A minibinder against cytochrome c

The target is cytochrome c from the FCB group.

Target sequence: MKFLTTLSLISILLITGCGSPENDKSSAADKTPGSEFTAFELEHGIGPITEDITISTSDLEKIEKGRQIFDSKCAACHLMTERFVGPALGDVTERRSDAFIMNMILNPSDMARKHPEGLKMLAEYMTPMPFQNVTEEDARAITAYLKHLAEQP

Starting binder sequence: SKELKKYLKKFQKLRKEFYKKYLAKEKDPKKLVEKVTKFRKAVIKAMEEEGVSPEIIAKVMGMGYEDYLNQ

Predicted starting complex, target first:
């Protein structure tokens, strides 16, 4: 039986693959990123956004641009009310600062591999969020759109 | 599609089992990332061996379609 048999072998291979001597003797450098984050970085993430910013929801043209980008690049993995490939996003702007959301969009690799909250999400969803080839302006539009949705009844 | 939902449900079930067995006690971020990477590669290989279309594999695994093809 192809799928189940292959997955049993996956478990065996992963166990043997974890026998590397490096895992037990990892230098402090391999564990450094999670223990050396500033208070700002812990709350707002790591990446190009280094200030606590607030994204406005008053520019409806920006919100519509954010919707278009979200539909084309984000909706494949995210739903608003339930888990899919990634977490539901309908309340994300209430759970996370705008800077955190921006850094997730603009620097997803480091967030997933180094940031404590990103690592929790990676362990839960087993799917790193890929970089979506968006500019900082695009990320602001996406964030404005998500905030706008959270403000709707 | 029905096929996408089928493999998404299978993946979700597998990641829960893998988490309980190998990730729940893992405190080293580098080892955690390594285990996730190996798990994902093995799941992709299993779907390819079953003849699952590249479009379905990419969606289940949260990859861009062209990124999957270039791996």
């Amino acid at each position: 039986m192809k799928f189940l048999t292959t997955l049993s072998l996956i478990s065996i291979l992963l166990i043997t693959g974890c026998g590397s001597p490096e895992n037990d003797k990892s230098s402090a450098a391999d564990k450094t990123p999670g223990s050396e984050f500033t208070a700002f970085e812990l709350e707002h993430g790591i990446g190009p956004i280094t200030e606590d910013i607030t994204i406005s929801t008053s520019d409806l043209e920006k919100i519509e641009k954010g919707r278009q980008i979200f539909d084309s690049k984000c909706a494949a993995c995210h739903l608003m009310t339930e888990r899919f490939v990634g977490p539901a996003l309908g309340d994300v702007t209430e759970r996370r600062s705008d800077a955190f959301i921006m850094n997730m969009i603009l620097n997803p690799s480091d967030m997933a591999r180094k940031h404590p909250e990103g690592l929790k999400m990676l362990a839960e969803y087993m799917t790193p969020m890929p970089f979506q080839n968006v500019t900082e302006e695009d990320a602001r539009a996406i964030t404005a759109y998500l905030k706008h949705l959270a403000e709707q009844p | 599609s029905k096929e996408l939902k089928k493999y998404l449900k299978k993946f979700q079930k597998l990641r829960k089992e893998f988490y309980k067995k190998y990730l729940a006690k893992e405190k080293d971020p580098k080892k955690l990332v390594e285990k996730v990477t190996k798990f994902r590669k093995a799941v992709i290989k299993a779907m390819e061996e079953e003849g699952v279309s590249p479009e379905i594999i990419a969606k289940v695994m949260g990859m861009g379609y062209e990124d999957y093809l270039n791996q």

All structures and binding outcomes described here are predicted by computation; none has been measured in the laboratory.

1. The first mutant changes Phe11 to Tyr and Arg15 to Ile, both in the binder's first helix, and scores below the starting design, which remains the incumbent. Phe11 originally grazes target Tyr125, Met126 and Thr127. Arg15 lies against Tyr125 and Met126 and hydrogen-bonds to the Tyr125 backbone, despite the like charge of target Arg83 nearby. Isoleucine cannot supply that side-chain bond, but the mutant has no reliable modelled placement, and the two effects cannot be separated.

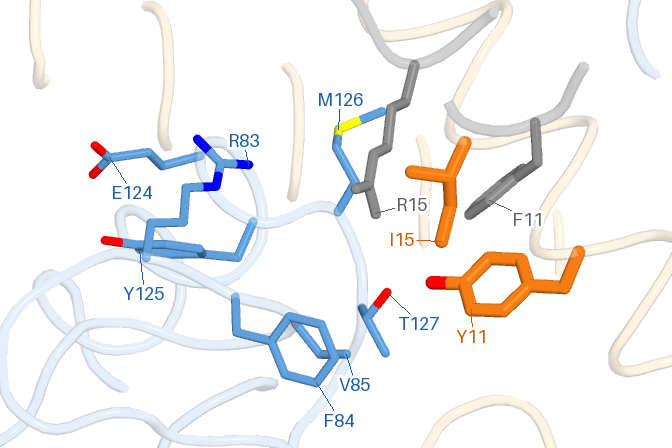
Arg15 to Ile and Phe11 to Tyr near target Arg83, Tyr125, Met126 and Thr127, with old side chains gray, new ones orange and target residues blue. These views use one predicted model apiece and draw its polar contacts as dashes; some don't hold up in repeat predictions, and the text doesn't count them.

2. Phe11 to Leu with Tyr22 to Leu also comes out behind in the prediction. Two aromatic rings leave the first helix, including the one resting on target Ile15. Smaller side chains may cover less nonpolar surface, though the binder's position is too uncertain to confirm this.

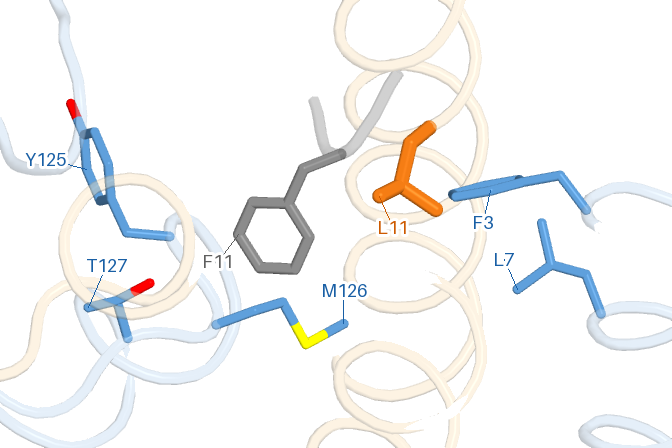
Phe11 to Leu, overlaid on the earlier pose, with target Tyr125, Met126 and Thr127.

3. Combining Phe11 to Trp with Val33 to Glu gives a score below the incumbent's. Val33, in the second helix, contacts target Arg113. Glutamate could in principle pair with that arginine, but no dependable arrangement emerges to show a salt bridge. Either the new charge or the bulkier ring could be responsible.

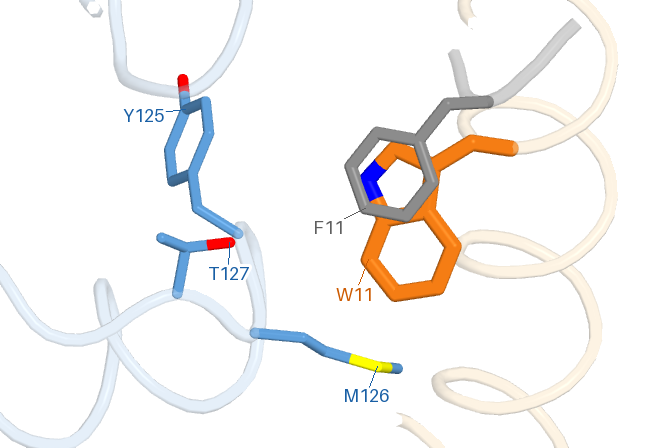
Phe11 to Trp beside target Tyr125, Met126 and Thr127.

4. Phe39 to Asp, in the second helix, comes out behind in the prediction. The phenylalanine lies against target Met126, and without it the model cannot place the binder with confidence. A carboxylate is probably a poor partner for methionine, which offers nothing to compensate for the water a charge sheds on burial.

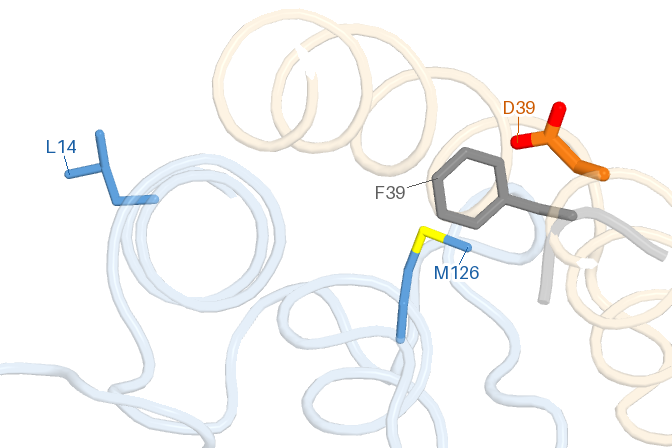
Phe39 to Asp with target Leu14 and Met126.

5. Val33 to Ala, made alone, scores below the incumbent. No trustworthy pose remains to inspect, but a lone methyl group plausibly falls short of target Arg113. Arginine has a hydrocarbon stem as well as a charged tip, so it can reward a nonpolar neighbour of sufficient reach.

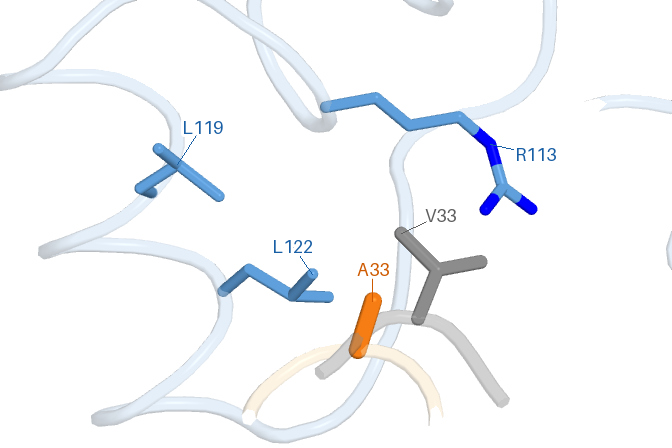
Val33 to Ala with target Arg113, Leu119 and Leu122.

6. With Pro29 to Val, the prediction puts the mutant behind. Pro29 begins the second helix and rests on target Leu119. Valine is also nonpolar, yet the binding geometry becomes uncertain. Proline suits the first turn of a helix, so its backbone constraint may matter as much as its contact.

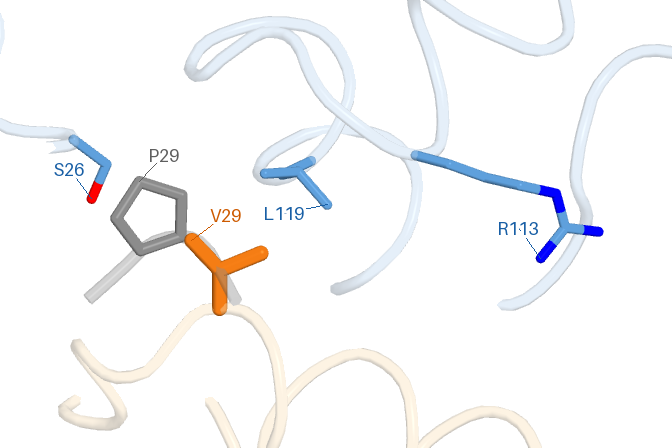
Pro29 to Val near target Arg113 and Leu119.

7. Val33 to Ile with Glu50 to Lys, both in the second helix, scores above the starting design and becomes the incumbent. Ile33 keeps the contact with target Arg113, and its extra carbon extends it to Leu119. Glu50 had touched target Phe3 and hydrogen-bonded to its backbone, whereas Lys50 finds no lasting partner. Binder Arg40 also loses its hydrogen bond to target Thr127. Broader nonpolar packing is a plausible explanation, but neither mutation is tested alone.

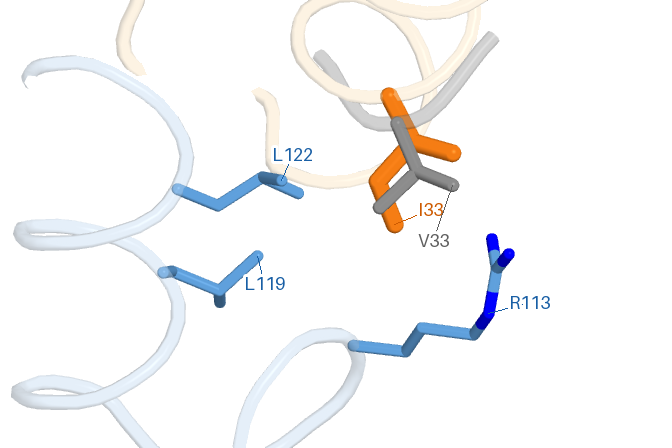
Val33 to Ile with target Arg113, Leu119 and Leu122.

8. Leu23 to Met together with Gly62 to Ile comes out far behind in the prediction. In the incumbent, Leu23 of the first helix meets target Ala123 and Met126, while Gly62, in a loop, skims target Cys77, Val85, Thr127, Pro128 and Pro130. A branched side chain could crowd that approach or strain the loop. The mutant has no credible pose, however, and methionine may share the blame.

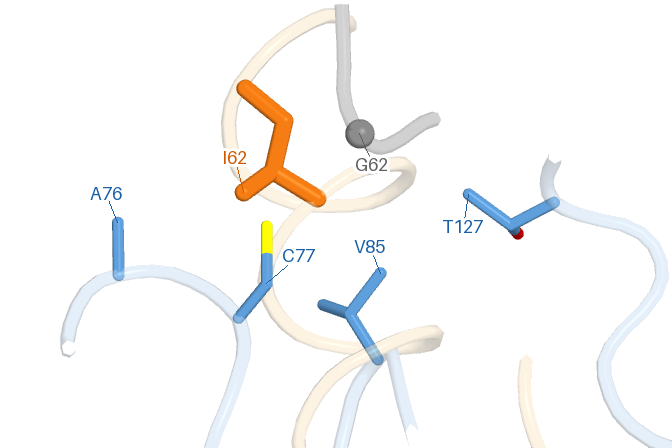
Gly62 to Ile, overlaid on the earlier pose, near target Cys77, Val85 and Thr127.

9. Leu23 to Ala scores above the incumbent and replaces it. Alanine only brushes target Ala123 and Met126, but the binder repositions: its Leu32 gains contact with target Leu119, its Ile33 gives that contact up, and Arg40 recovers the hydrogen bond to Thr127. A small residue here may let the helices settle more comfortably against the target.

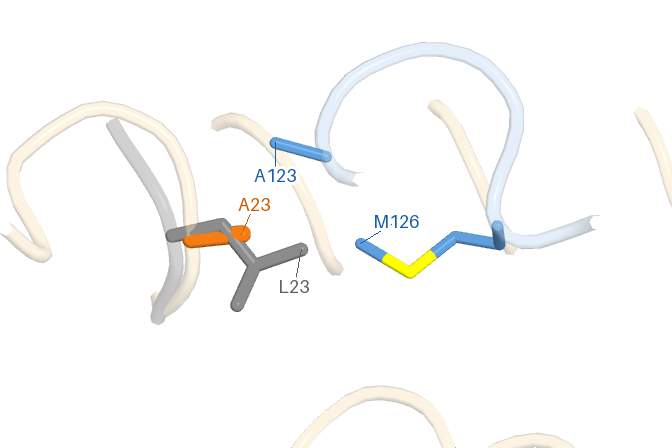
Leu23 to Ala with target Ala123 and Met126, the old binder overlaid on the new pose.

10. Val43 to Ile, in the second helix, scores about level with the incumbent and is not retained. Valine has no persistent target contact, and isoleucine just reaches Met126. The pose moves, bringing binder Phe11, Arg15 and Ala23 against target Met126, Glu124 and Ala123, respectively. These added contacts yield no clear predicted benefit.

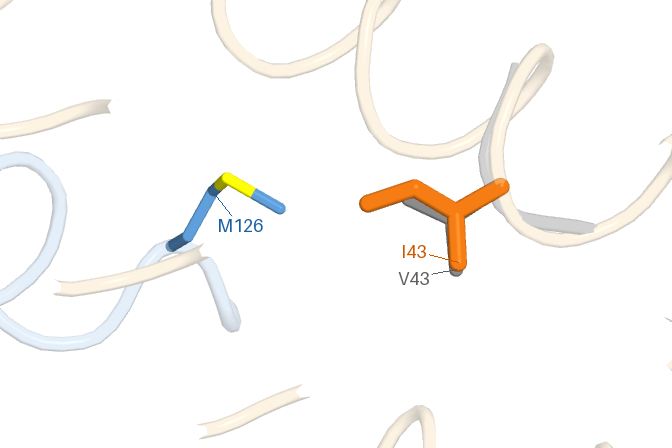
Val43 to Ile beside target Met126, the old binder overlaid on the new pose.

11. Asp28 to Ser with Leu32 to Thr comes out behind in the prediction. Position 28, in the loop before the second helix, holds no steady contact with either side chain. Leu32 spans target Leu119 and Ala123, whereas the shorter, more polar threonine keeps only Ala123, and the bond from binder Arg40 to Thr127 disappears. Lost nonpolar coverage may explain the result, although serine could also alter how the helix starts.

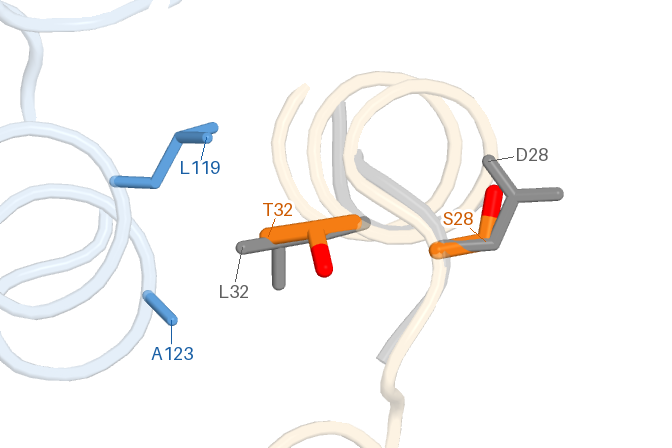
Leu32 to Thr and Asp28 to Ser with target Leu119 and Ala123, the old binder overlaid on the new pose.

12. Leu4 to Phe with Leu8 to Phe, one turn apart in the first helix, scores above the incumbent, and both mutations are carried forward. Position 4, previously without a stable partner, now meets target Phe84. Position 8 keeps Phe84 and adds Val85. The binder shifts and Arg40 again loses its bond to Thr127. Broad aromatic faces seem to suit this nonpolar target loop, though the credit belongs to the pair.

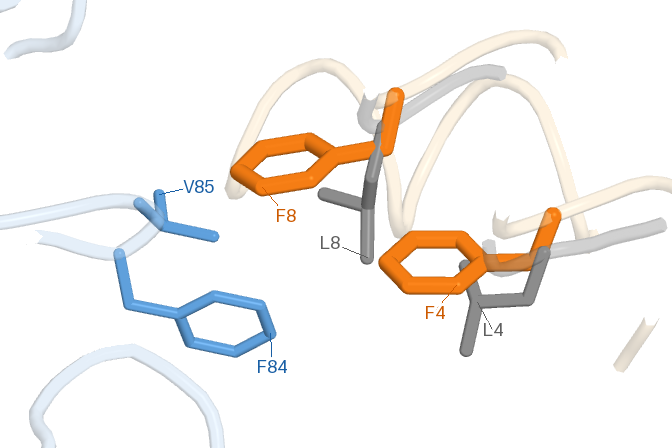
Leu8 to Phe and Leu4 to Phe with target Phe84 and Val85.

13. Phe11 to Tyr, now on its own, scores far below the incumbent. Only a hydroxyl is added to a ring that lightly touches target Tyr125, Met126 and Thr127, yet the model no longer finds a convincing complex. Such light contacts do not explain so large an effect; the site may demand phenylalanine's particular shape and nonpolar character.

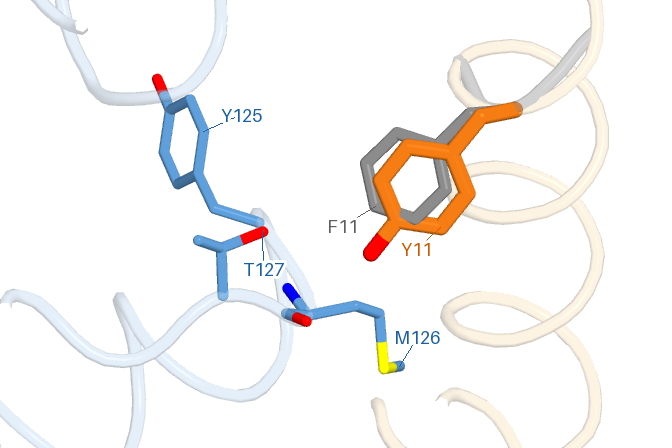
Phe11 to Tyr, overlaid on the earlier pose, with target Tyr125, Met126 and Thr127.

14. The prediction places Phe11 to Met with Pro29 to Leu far behind. The mutant gives up both the ring near target Met126 and the proline on target Leu119, and its placement is unreliable. Both replacements are hydrophobic, so the result agrees with earlier suggestions that shape or rigidity matters at these positions, without showing which mutation costs more.

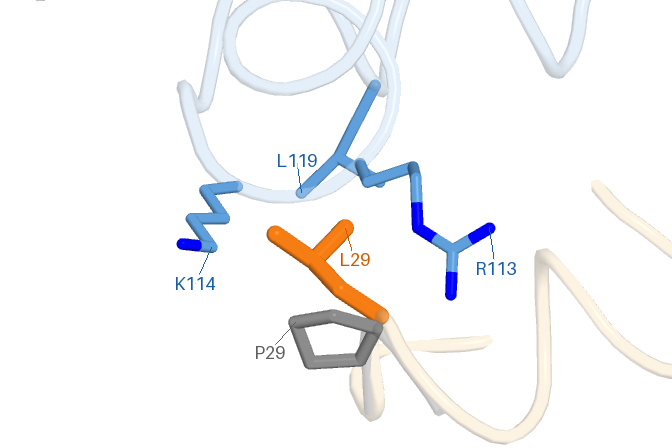
Pro29 to Leu, overlaid on the earlier pose, with target Arg113, Lys114 and Leu119.

15. Gln12 to Tyr, in the first helix, scores far below the incumbent. Glutamine scarcely reaches target Arg83, while tyrosine lies against it and the binder moves. Aromatic rings often pair well with arginine, so the new contact does not itself explain the loss. Accommodating the ring may disturb the fit elsewhere.

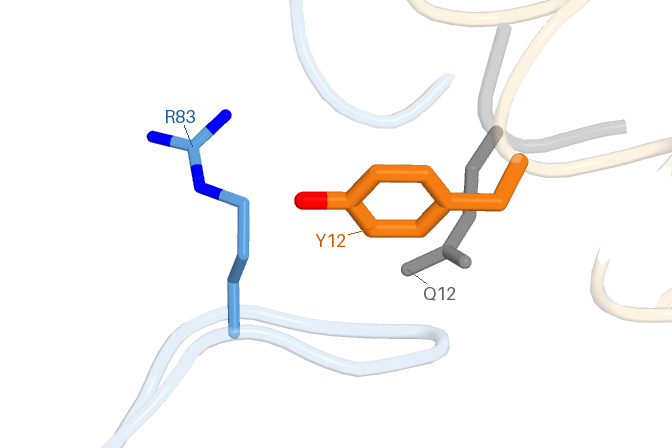
Gln12 to Tyr beside target Arg83.

16. Phe39 to Leu comes out ahead in the prediction and becomes the incumbent. Leucine retains target Met126 and adds Ile10. As the pose adjusts, binder Phe11 and Leu14 close onto Met126 and Ala23 onto Ala123, while Arg15 loses its bond to the Tyr125 backbone and Leu32 leaves Leu119. Taken with the aspartate mutant, this suggests that position 39 needs a nonpolar side chain, and that a smaller one lets its neighbours gather around the methionine.

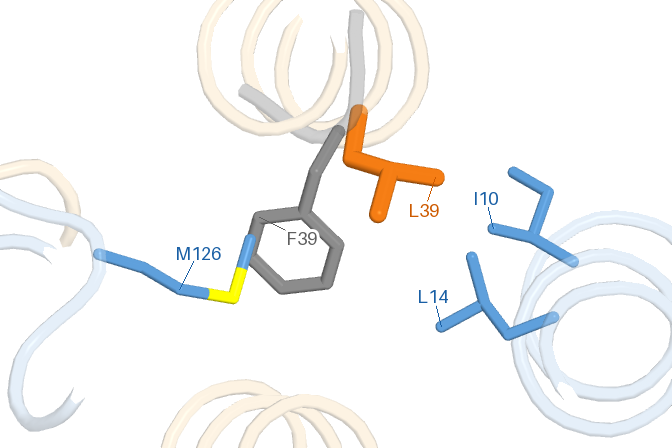
Phe39 to Leu with target Ile10, Leu14 and Met126, the old binder overlaid on the new pose.

Mutant 16 is the best design overall. It scores far above the start, with a confidently predicted interface, and carries Leu4 to Phe, Leu8 to Phe, Leu23 to Ala, Val33 to Ile, Phe39 to Leu and Glu50 to Lys.

Final binder sequence: SKEFKKYFKKFQKLRKEFYKKYAAKEKDPKKLIEKVTKLRKAVIKAMEEKGVSPEIIAKVMGMGYEDYLNQ

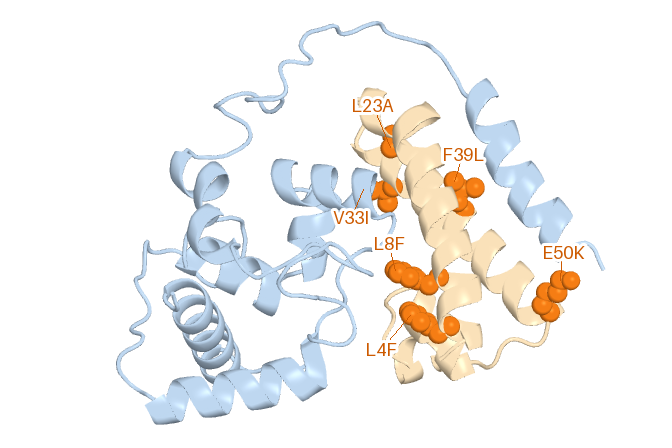
The final complex, with the target pale blue, the binder pale orange and side chains that differ from the start as orange spheres.

The predictions favor a largely nonpolar surface centred on target Met126, surrounded by binder Phe11, Leu14, Phe18, Val36 and Leu39. Aromatic rings at binder positions 4 and 8 cover the target's Phe84 and Val85 loop. Along the target's helical stretch from Arg113 to Ala123, the preferred combination is proline at binder position 29, leucine at 32, isoleucine at 33 and a small alanine at 23. Binder Arg15 supplies modelled hydrogen bonds to the backbone of target Phe84 and Val85, and Arg40 to that of Met126.

The predictions argue against replacing binder Phe11 or Pro29, placing a charge at 39, shrinking 33 or putting a bulky ring at 12. On weaker evidence from paired mutations, they also discourage a polar residue at 32 and a large one at 62. Added contact alone is a poor guide: the favored side chains appear to be those that let both helices sit well on the target.